# Edits to a helical minibinder against the recombinase XerS

A histidine set among positively charged side chains is the most distinctive residue of this site on XerS, a tyrosine recombinase from Bacillaceae. All structures and outcomes here are computed, with each verdict resting on a modelled interface rather than on an experiment.

Target sequence: MASPREEQLMNVRIEGLLKEMPFYVVEFVRAKLRAGLSPATLLDYLYDYLNFFHWLRKEGIVHMDDNVSIPFTILAELRKKDIEYYIDHLQGESIEVRAGVWKKRSDARVTRVIQSLKSLFRYLTEETEDETGECYFDRNVMAKIKTIKSKETKRHRARRISSAILNESEISEFINFMKWEYEHTLTPRRKAMYLRNKERDIAIISLMLGSGTRVGEIAGITLMDIDVKKNQIDVNRKGGKTDSIHVLPSSMQDLEVYLAIRKQRYGATDKDVYVFLSKYKGQAQPLSIRAIQNNINEYTSAFTSGKSLSPHKMRHSFATDWLRNGGSLVLLREQLGHSSIETTSLYTNLSDTDSQRIMESIDINRTGSDIEE

Starting binder: SEELEELEDAYELAKDRNQMKQRELEDNEENTEDKGSEEYKAEQLDLQLKIAGYAGNMEEYQDLIAEFD

Folding the sequences together gives this model.
């Protein structure tokens, strides 16, 4: 059962990380789970805290052999400059994301780290209670740290995107916009509606940009079509043919985040075989092609500040990344199901390993250091 | 209708251009001895991008044409 297994794997990973955390982080995670924060968000936060505590120890700010022993009084005593130095470190560090490939963290990734630290410090200064009835400490250094959103003007972004397909940095910006920015542009009512479907809609967009799938293919994917270990899915093409295609590792990860909450959030049973669901009159239903198209139009329009991008432009963006990363035209034909590409390569030794290498290259160029470990 | 005829014409033009670029790709592969040169690699990429672009346009026009049925 893929859905219950995916939920179990995420929970096991959270529990493993908590064994390396001080007690007040364990309390924070449990409190945020009760308050409805998604496990995927908490997992991201836990990696941020792991890196932060490691940095504190490495820099000599903390003289402990492990993170578990770090008292919260250390956090109470951090200066604004200590946090600014950590942010400078995050921005300046080159991360090896795969053998021999080095990237700096995106501004979106640094912003997310700042947000996770703000959440922890807010909890420790406002929501905790010691033996005397007081919060663990009062001084919230993170309140002095401004979240500086990456500020390409809306006009510049719209001009850059409306003239062409998305390049690899624009794809990363769009996915991060959906993860971290879009909800803040919405009224409270619209934000609540978005958050119910956030993981699903991110998974759909990420899958389209990470495999080149058509909207109709997305709507038709079943749970049996997904092979997480191989980063592959089976899709039904026009004419009834089924093809096995590759998916970017980061796009498969975004899909797994949705799969972990799919059954509970949408009230699905084992009879609900389609991956992407909506909830209608309390019951899980397959998400319609029209709903997917409408969502794509809404999200791309919000990202470009007024001009939607078609599914064909997203598919073309994937094709361009494939070719620019040295992918063969013949394998792209198989990946996209383009029967109109009839040219055969003089080299017949192309393989799934070649496709996997190209997909890893695309993913590295789009996400940079956003995928750590 | 006039709109349908324009789409069918656009499809046929994209198809002709796609086929022409595929022949150019094959010719460049057959006629180039040093396939490691940056000039060859740049020409191959340019042709491949055009082939994929025209194929994508053909696909889009087919979808729009199908909506008239």
């Amino acid at each position: 059962m893929a859905s219950p297994r995916e939920e179990q794997l995420m929970n096991v990973r959270i529990e493993g990380l908590l064994k390396e955390m001080p007690f007040y982080v364990v309390e924070f995670v449990r409190a945020k789970l009760r308050a409805g924060l998604s496990p995927a968000t908490l997992l991201d936060y836990l990696y941020d805290y792991l890196n932060f505590f490691h940095w504190l120890r490495k820099e000599g700010i903390v003289h402990m052999d492990d993170n578990v022993s770090i008292p919260f009084t250390i956090l109470a005593e951090l200066r604004k400059k200590d946090i600014e130095y950590y942010i400078d470190h995050l921005q300046g560090e080159s991360i090896e994301v795969r053998a021999g490939v080095w990237k700096k963290r995106s501004d979106a990734r640094v912003t997310r780290v700042i947000q996770s630290l703000k959440s922890l410090f807010r909890y420790l200064t406002e929501e905790t209670e010691d033996e005397t009835g007081e919060c663990y400490f009062d001084r919230n250094v993170m309140a002095k740290i401004k979240t500086i959103k990456s500020k390409e003007t809306k006009r510049h972004r719209a001009r850059r995107i409306s003239s062409a397909i998305l390049n690899e940095s624009e794809i990363s910006e769009f996915i991060n916009f959906m993860k971290w920015e879009y909800e803040h542009t919405l009224t409270p009512r619209r934000k609540a509606m978005y958050l119910r479907n956030k993981e699903r809609d991110i998974a759909i967009i990420s899958l389209m940009l990470g495999s080149g799938t058509r909207v109709g293919e997305i709507a038709g994917i079943t749970l049996m079509d997904i092979d997480v270990k191989k980063n592959q899915i089976d899709v039904n093409r026009k004419g009834g043919k089924t093809d096995s295609i590759h998916v970017l590792p980061s796009s498969m990860q975004d899909l797994e985040v949705y799969l972990a909450i799919r059954k509970q959030r949408y009230g699905a049973t084992d009879k609900d075989v389609y991956v992407f669901l909506s909830k209608y009159k309390g019951q899980a239903q397959p998400l319609s092609i029209r709903a997917i198209q409408n969502n794509i139009n809404e999200y791309t329009s919000a990202f470009t500040s007024g001009k939607s991008l078609s599914p064909h432009k997203m598919r073309h963006s994937f094709a361009t990344d494939w070719l620019r990363n040295g992918g063969s035209l013949v394998l792209l034909r198989e990946q996209l199901g383009h029967s109109s590409i009839e040219t055969t390569s003089l080299y017949t030794n192309l393989s799934d390993t070649d496709s996997q290498r190209i997909m890893e290259s695309i993913d590295i160029n789009r996400t940079g250091s956003d995928i750590e470990e | 209708s006039e709109e349908l005829e324009e789409l069918e014409d656009a499809y046929e033009l994209a198809k002709d251009r796609n086929q022409m670029k595929q022949r150019e790709l094959e010719d460049n592969e057959e006629n180039t001895e040093d396939k490691g040169s940056e000039e060859y690699k740049a020409e191959q990429l340019d042709l491949q991008l055009k082939i994929a672009g025209y194929a994508g346009n053909m696909e889009e026009y087919q979808d729009l044409i199908a909506e008239f049925d």

That histidine is target His312. Every edit is made in the binder, and each mutant is built on and compared with the incumbent, the best design so far.

## Valine in place of Leu25

Leu25, in the binder's first helix, only grazes target Leu329 and Thr343. With valine there, the mutant is a poorer predicted binder and is set aside. It has no reliable modelled pose, and such slight original contacts explain little, though valine's lower preference for helices may contribute.

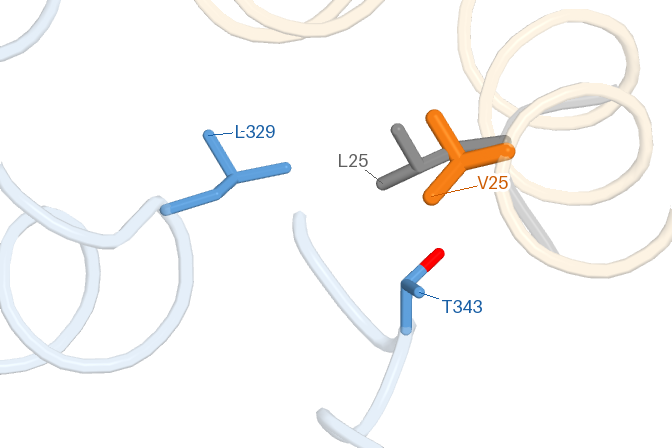
Valine (orange) in place of Leu25 (gray) is overlaid on the earlier pose, with target Leu329 and Thr343 in blue. Dashes in these pictures mark polar contacts in a single prediction; only those that persist from model to model count as bonds in the text.

## Isoleucine in place of Asn18, tryptophan in place of Glu29

Both edits lie in the first helix, where Asn18 hydrogen-bonds to the backbone of target Ser340 and Glu29 brushes target Leu346. The pair is predicted to be neutral, so the starting design stays.

In a shifted pose, Trp29 rests against Leu346, while Ile18 scarcely reaches Ser340. Binder Gln22 also loses its bond to Ser340, but binder Gln48 and Glu59 gain hydrogen bonds to the target's Leu329 backbone and His338, respectively. Gains and losses may cancel.

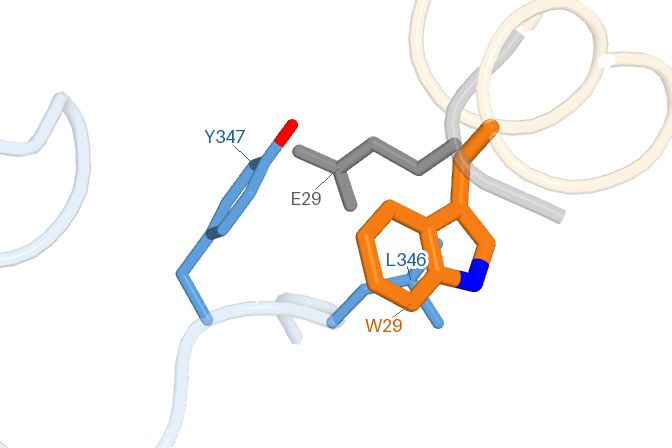
Tryptophan in place of Glu29 appears in the new pose, near target Leu346 and Tyr347.

## Aspartate in place of both Gln22 and Glu60

Gln22, in the first helix, hydrogen-bonds to the target backbone at Ser340, Glu342 and Thr343 and lies against Ile341. Glu60, in the second helix, contacts target His312. Predicted affinity falls sharply, and neither edit is kept. No dependable pose emerges. The shorter aspartates may fail to reach these partners, but the loss cannot be assigned to either alone.

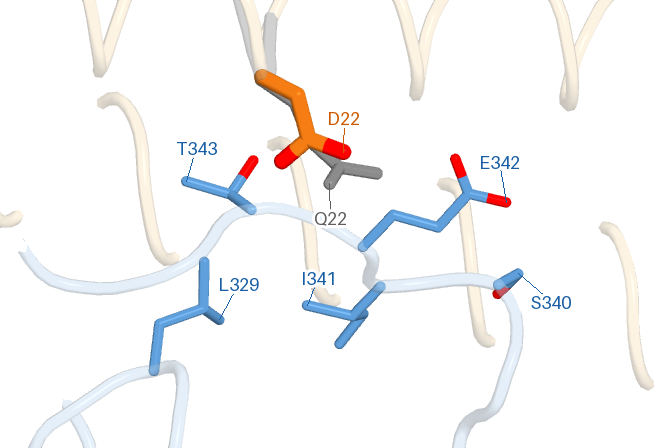
Aspartate in place of Gln22 is overlaid on the earlier pose beside target Ser340 through Thr343.

## Arginine in place of Ile51

Ile51, in the second helix, nestles against target Leu329 and Ile341. The arginine mutant ranks far worse and is discarded. Its placement on the target is uncertain, but a long, charged side chain probably suits these two hydrophobic neighbours poorly.

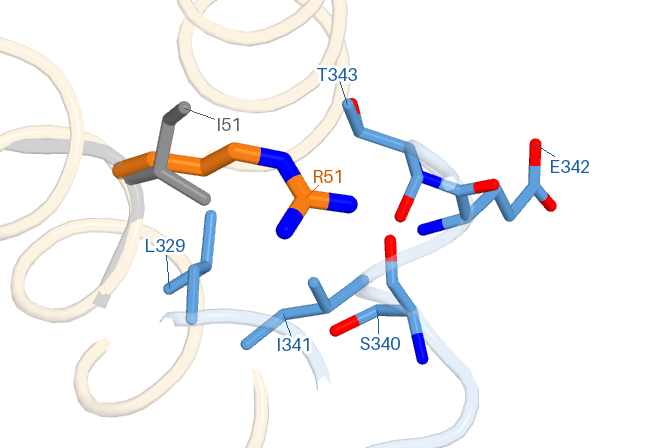
Arginine in place of Ile51 is overlaid on the earlier pose near target Leu329 and Ile341.

## Tyrosine in place of Asn18

Here Asn18, with its hydrogen bond to the target's Ser340 backbone, is replaced alone. Predicted affinity is about unchanged, and the incumbent stands. Tyr18 leans on target Ile341 as the pose moves. Binder Glu59 gains a hydrogen bond to target His338, while binder Gln22 loses its contacts with Ser340, Ile341 and Glu342. The ring seems to trade one set of interactions for another.

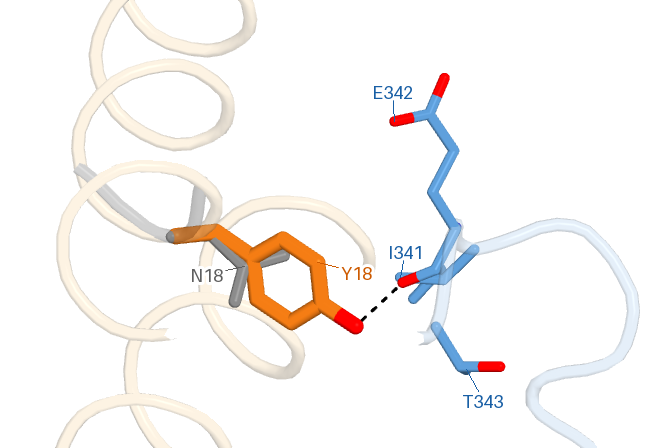
Tyrosine in place of Asn18 appears in the new pose with target Ile341, Glu342 and Thr343.

## Serine in place of Glu60

This edit shortens Glu60, which lies against target His312. It is predicted to be strongly deleterious and is dropped. The mutant cannot be placed with confidence. Serine presumably lacks the reach, the negative charge or both that suit this basic part of the target.

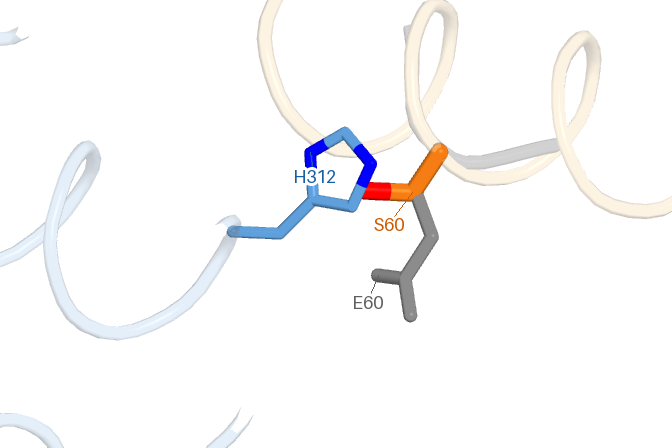
Serine in place of Glu60 is overlaid on the earlier pose next to target His312.

## Arginine in place of Glu26

The edit reverses the charge of Glu26, a first-helix residue in marginal contact with target Thr343 and Thr344. Predicted affinity rises, and the mutant becomes the incumbent. The pose shifts, yet Arg26 has no consistent partner, so direct contacts do not explain the gain. Removing a negative charge from the vicinity of target Glu342 is one possible cause.

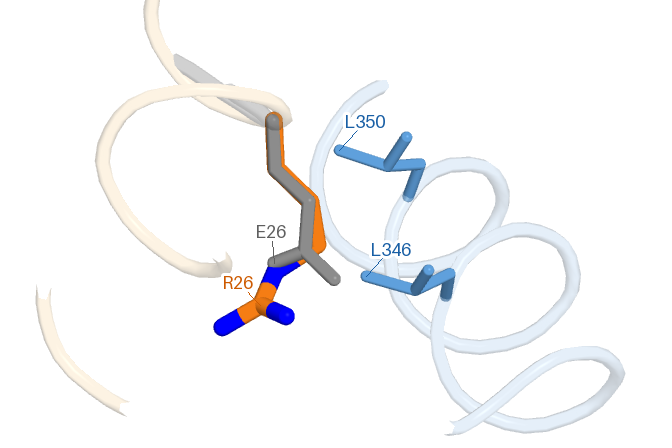
Arginine in place of Glu26 appears in the new pose with target Leu346 and Leu350.

## Aspartate in place of Glu12

Glu12, in the first helix, makes no stable contact with the target. The mutant ranks about level with the incumbent and is not retained. Although the pose moves, Asp12 also finds no partner, which may be why shortening the side chain matters little.

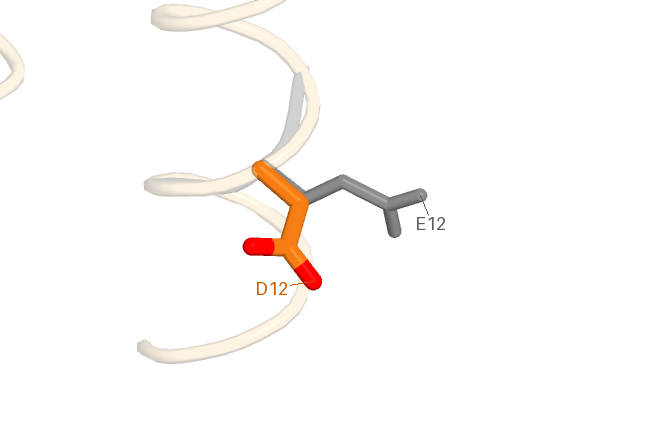
Aspartate in place of Glu12 appears in the new pose, with no target residue near enough to draw.

## Tryptophan in place of Tyr11, threonine in place of Asn18, asparagine in place of Leu49

In the incumbent's first helix, Tyr11 has no regular target partner and Asn18 now only skims target Ser340. Leu49, in the second helix, sits against target Thr320 and Leu323. This mutant is a far poorer predicted binder, and the incumbent remains. No trustworthy pose results. Putting a polar amide into the hydrophobic contact at position 49 is a plausible cause, though that edit is not isolated.

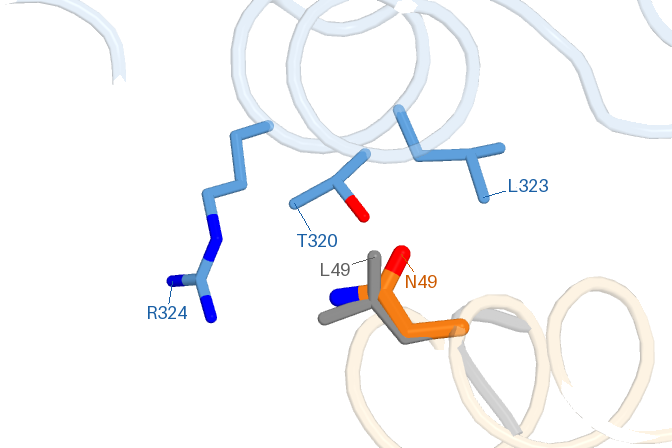
Asparagine in place of Leu49 is overlaid on the earlier pose by target Thr320, Leu323 and Arg324.

## Lysine in place of Glu59

Glu59, in the second helix, forms salt bridges with target Arg214 and Arg315 and touches His312. With lysine, predicted affinity falls steeply, so glutamate stays. The pose is unresolved, but the likely reason is that attraction to the arginines turns into repulsion.

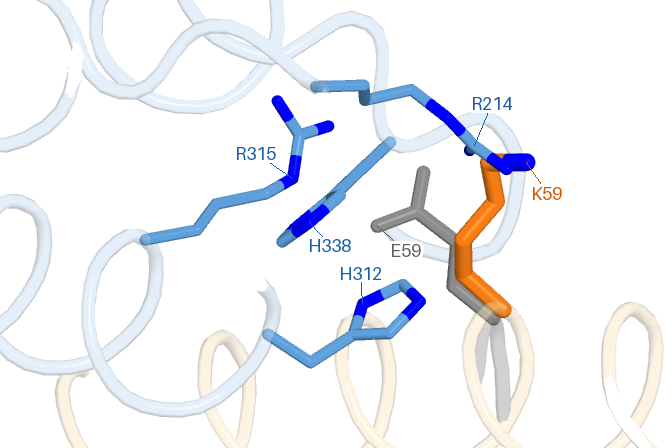
Lysine in place of Glu59 is overlaid on the earlier pose among target Arg214, His312, Arg315 and His338.

## Aspartate in place of Leu13, tyrosine in place of Lys15, lysine in place of Gln19

None of the three original residues, all in the first helix, engages the target steadily. Together the edits are predicted to be beneficial, and all are carried forward alongside Arg26. The binder repositions, but the new side chains also lack persistent contacts at this stage, leaving the gain unexplained.

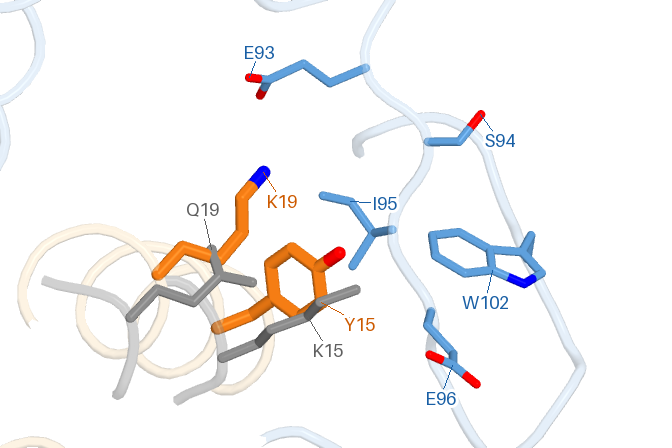
Lysine in place of Gln19 and tyrosine in place of Lys15 are shown with target Glu93 through Glu96 and Trp102.

## Methionine in place of Glu24

Glu24 is another first-helix residue without a settled target contact. The methionine mutant ranks far worse and is rejected. It yields no credible pose, and the contacts offer no explanation. An apparently idle residue is therefore not always safe to replace.

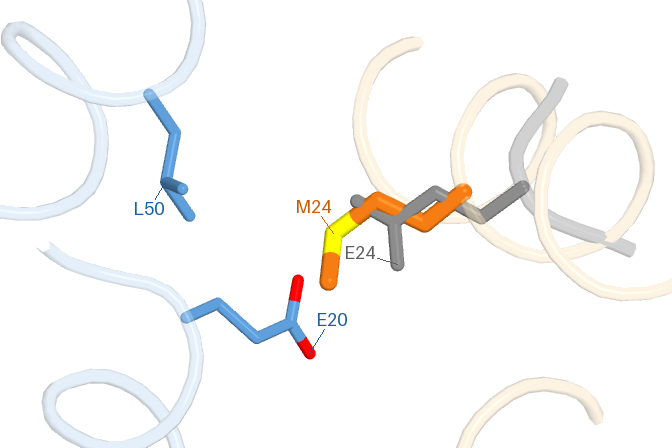
Methionine in place of Glu24 is shown with target Glu20 and Leu50.

## Histidine in place of Asn18, methionine in place of Gln48

Asn18 at this point hydrogen-bonds to target Ser340, while Gln48, in the second helix, lies against target Leu323 and Leu329. The mutant is a better predicted binder and takes over as the incumbent.

His18 hydrogen-bonds to both the backbone and side chain of Ser340 and presses against Ser340 and Ile341, although binder Met58 loses touch with Ser340. Met48 meets the same leucines as before, and its nonpolar side chain probably matches them better. Either edit, or both, could account for the gain.

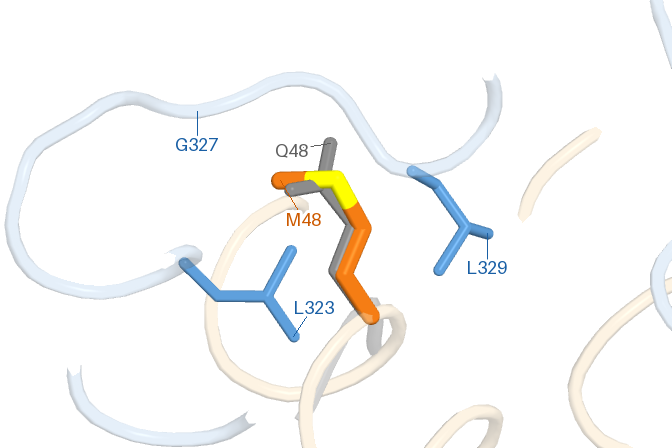
Methionine in place of Gln48 is shown with target Leu323, Gly327 and Leu329.

## Methionine in place of Glu3, asparagine in place of Arg26, histidine in place of Glu60

Glu3, early in the first helix, has no lasting target contact, whereas Arg26 now forms a salt bridge with target Glu342. Glu60 pairs with target Lys313, hydrogen-bonds to Ser310 and touches Ile161 and His312. The combination is predicted to be severely deleterious and is not adopted. There is no reliable pose to inspect. Loss of the salt bridges is a reasonable inference, consistent with the earlier result for serine at position 60.

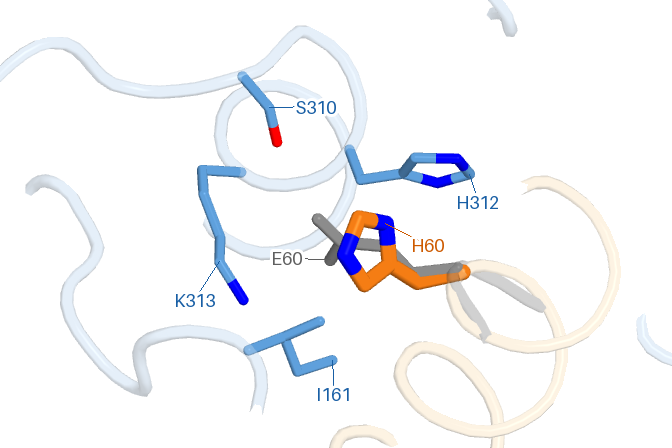
Histidine in place of Glu60 is overlaid on the earlier pose among target Ile161, Ser310, His312 and Lys313.

## The resulting design and the preferences of the site

The best design overall carries Asp13, Tyr15, His18, Lys19, Arg26 and Met48. It ranks far better than the start, and its interface is modelled with confidence.

Final binder: SEELEELEDAYEDAYDRHKMKQRELRDNEENTEDKGSEEYKAEQLDLMLKIAGYAGNMEEYQDLIAEFD

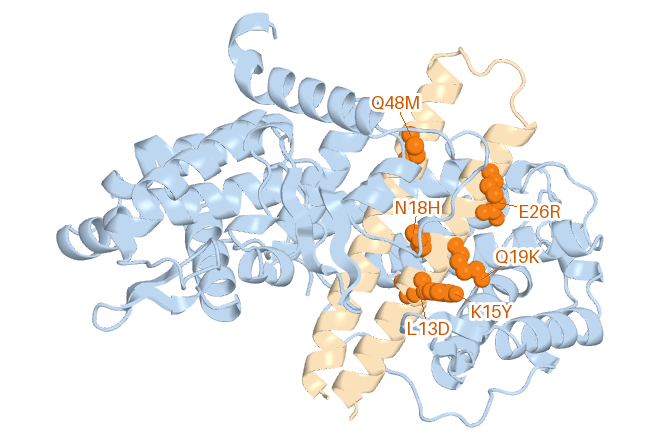
The whole final complex shows the target in pale blue and the binder in pale orange, with side chains that differ from the start as orange spheres.

The predictions favor glutamates at binder positions 59 and 60, facing target Arg214, Arg315 and Lys313 around His312. They also favor nonpolar side chains at positions 45, 48, 49 and 51, against target Leu323, Leu329 and Ile341, although only position 51 is tested alone.

Along target Ser340 to Glu342, the preferred design offers hydrogen bonds from His18 and Gln22 and a positive charge from Arg26, with position 18 tolerating some variety. In the final model, binder Asp13 also pairs with target Arg109 and binder Tyr15 rests on target Ile95, suggesting that an acid and an aromatic ring suit those spots.

The predictions argue against positive charge at positions 51 and 59, serine at 60, methionine at 24 and valine at 25. Less certainly, because the evidence comes from combined edits, they disfavor shortening Gln22 or making position 49 polar.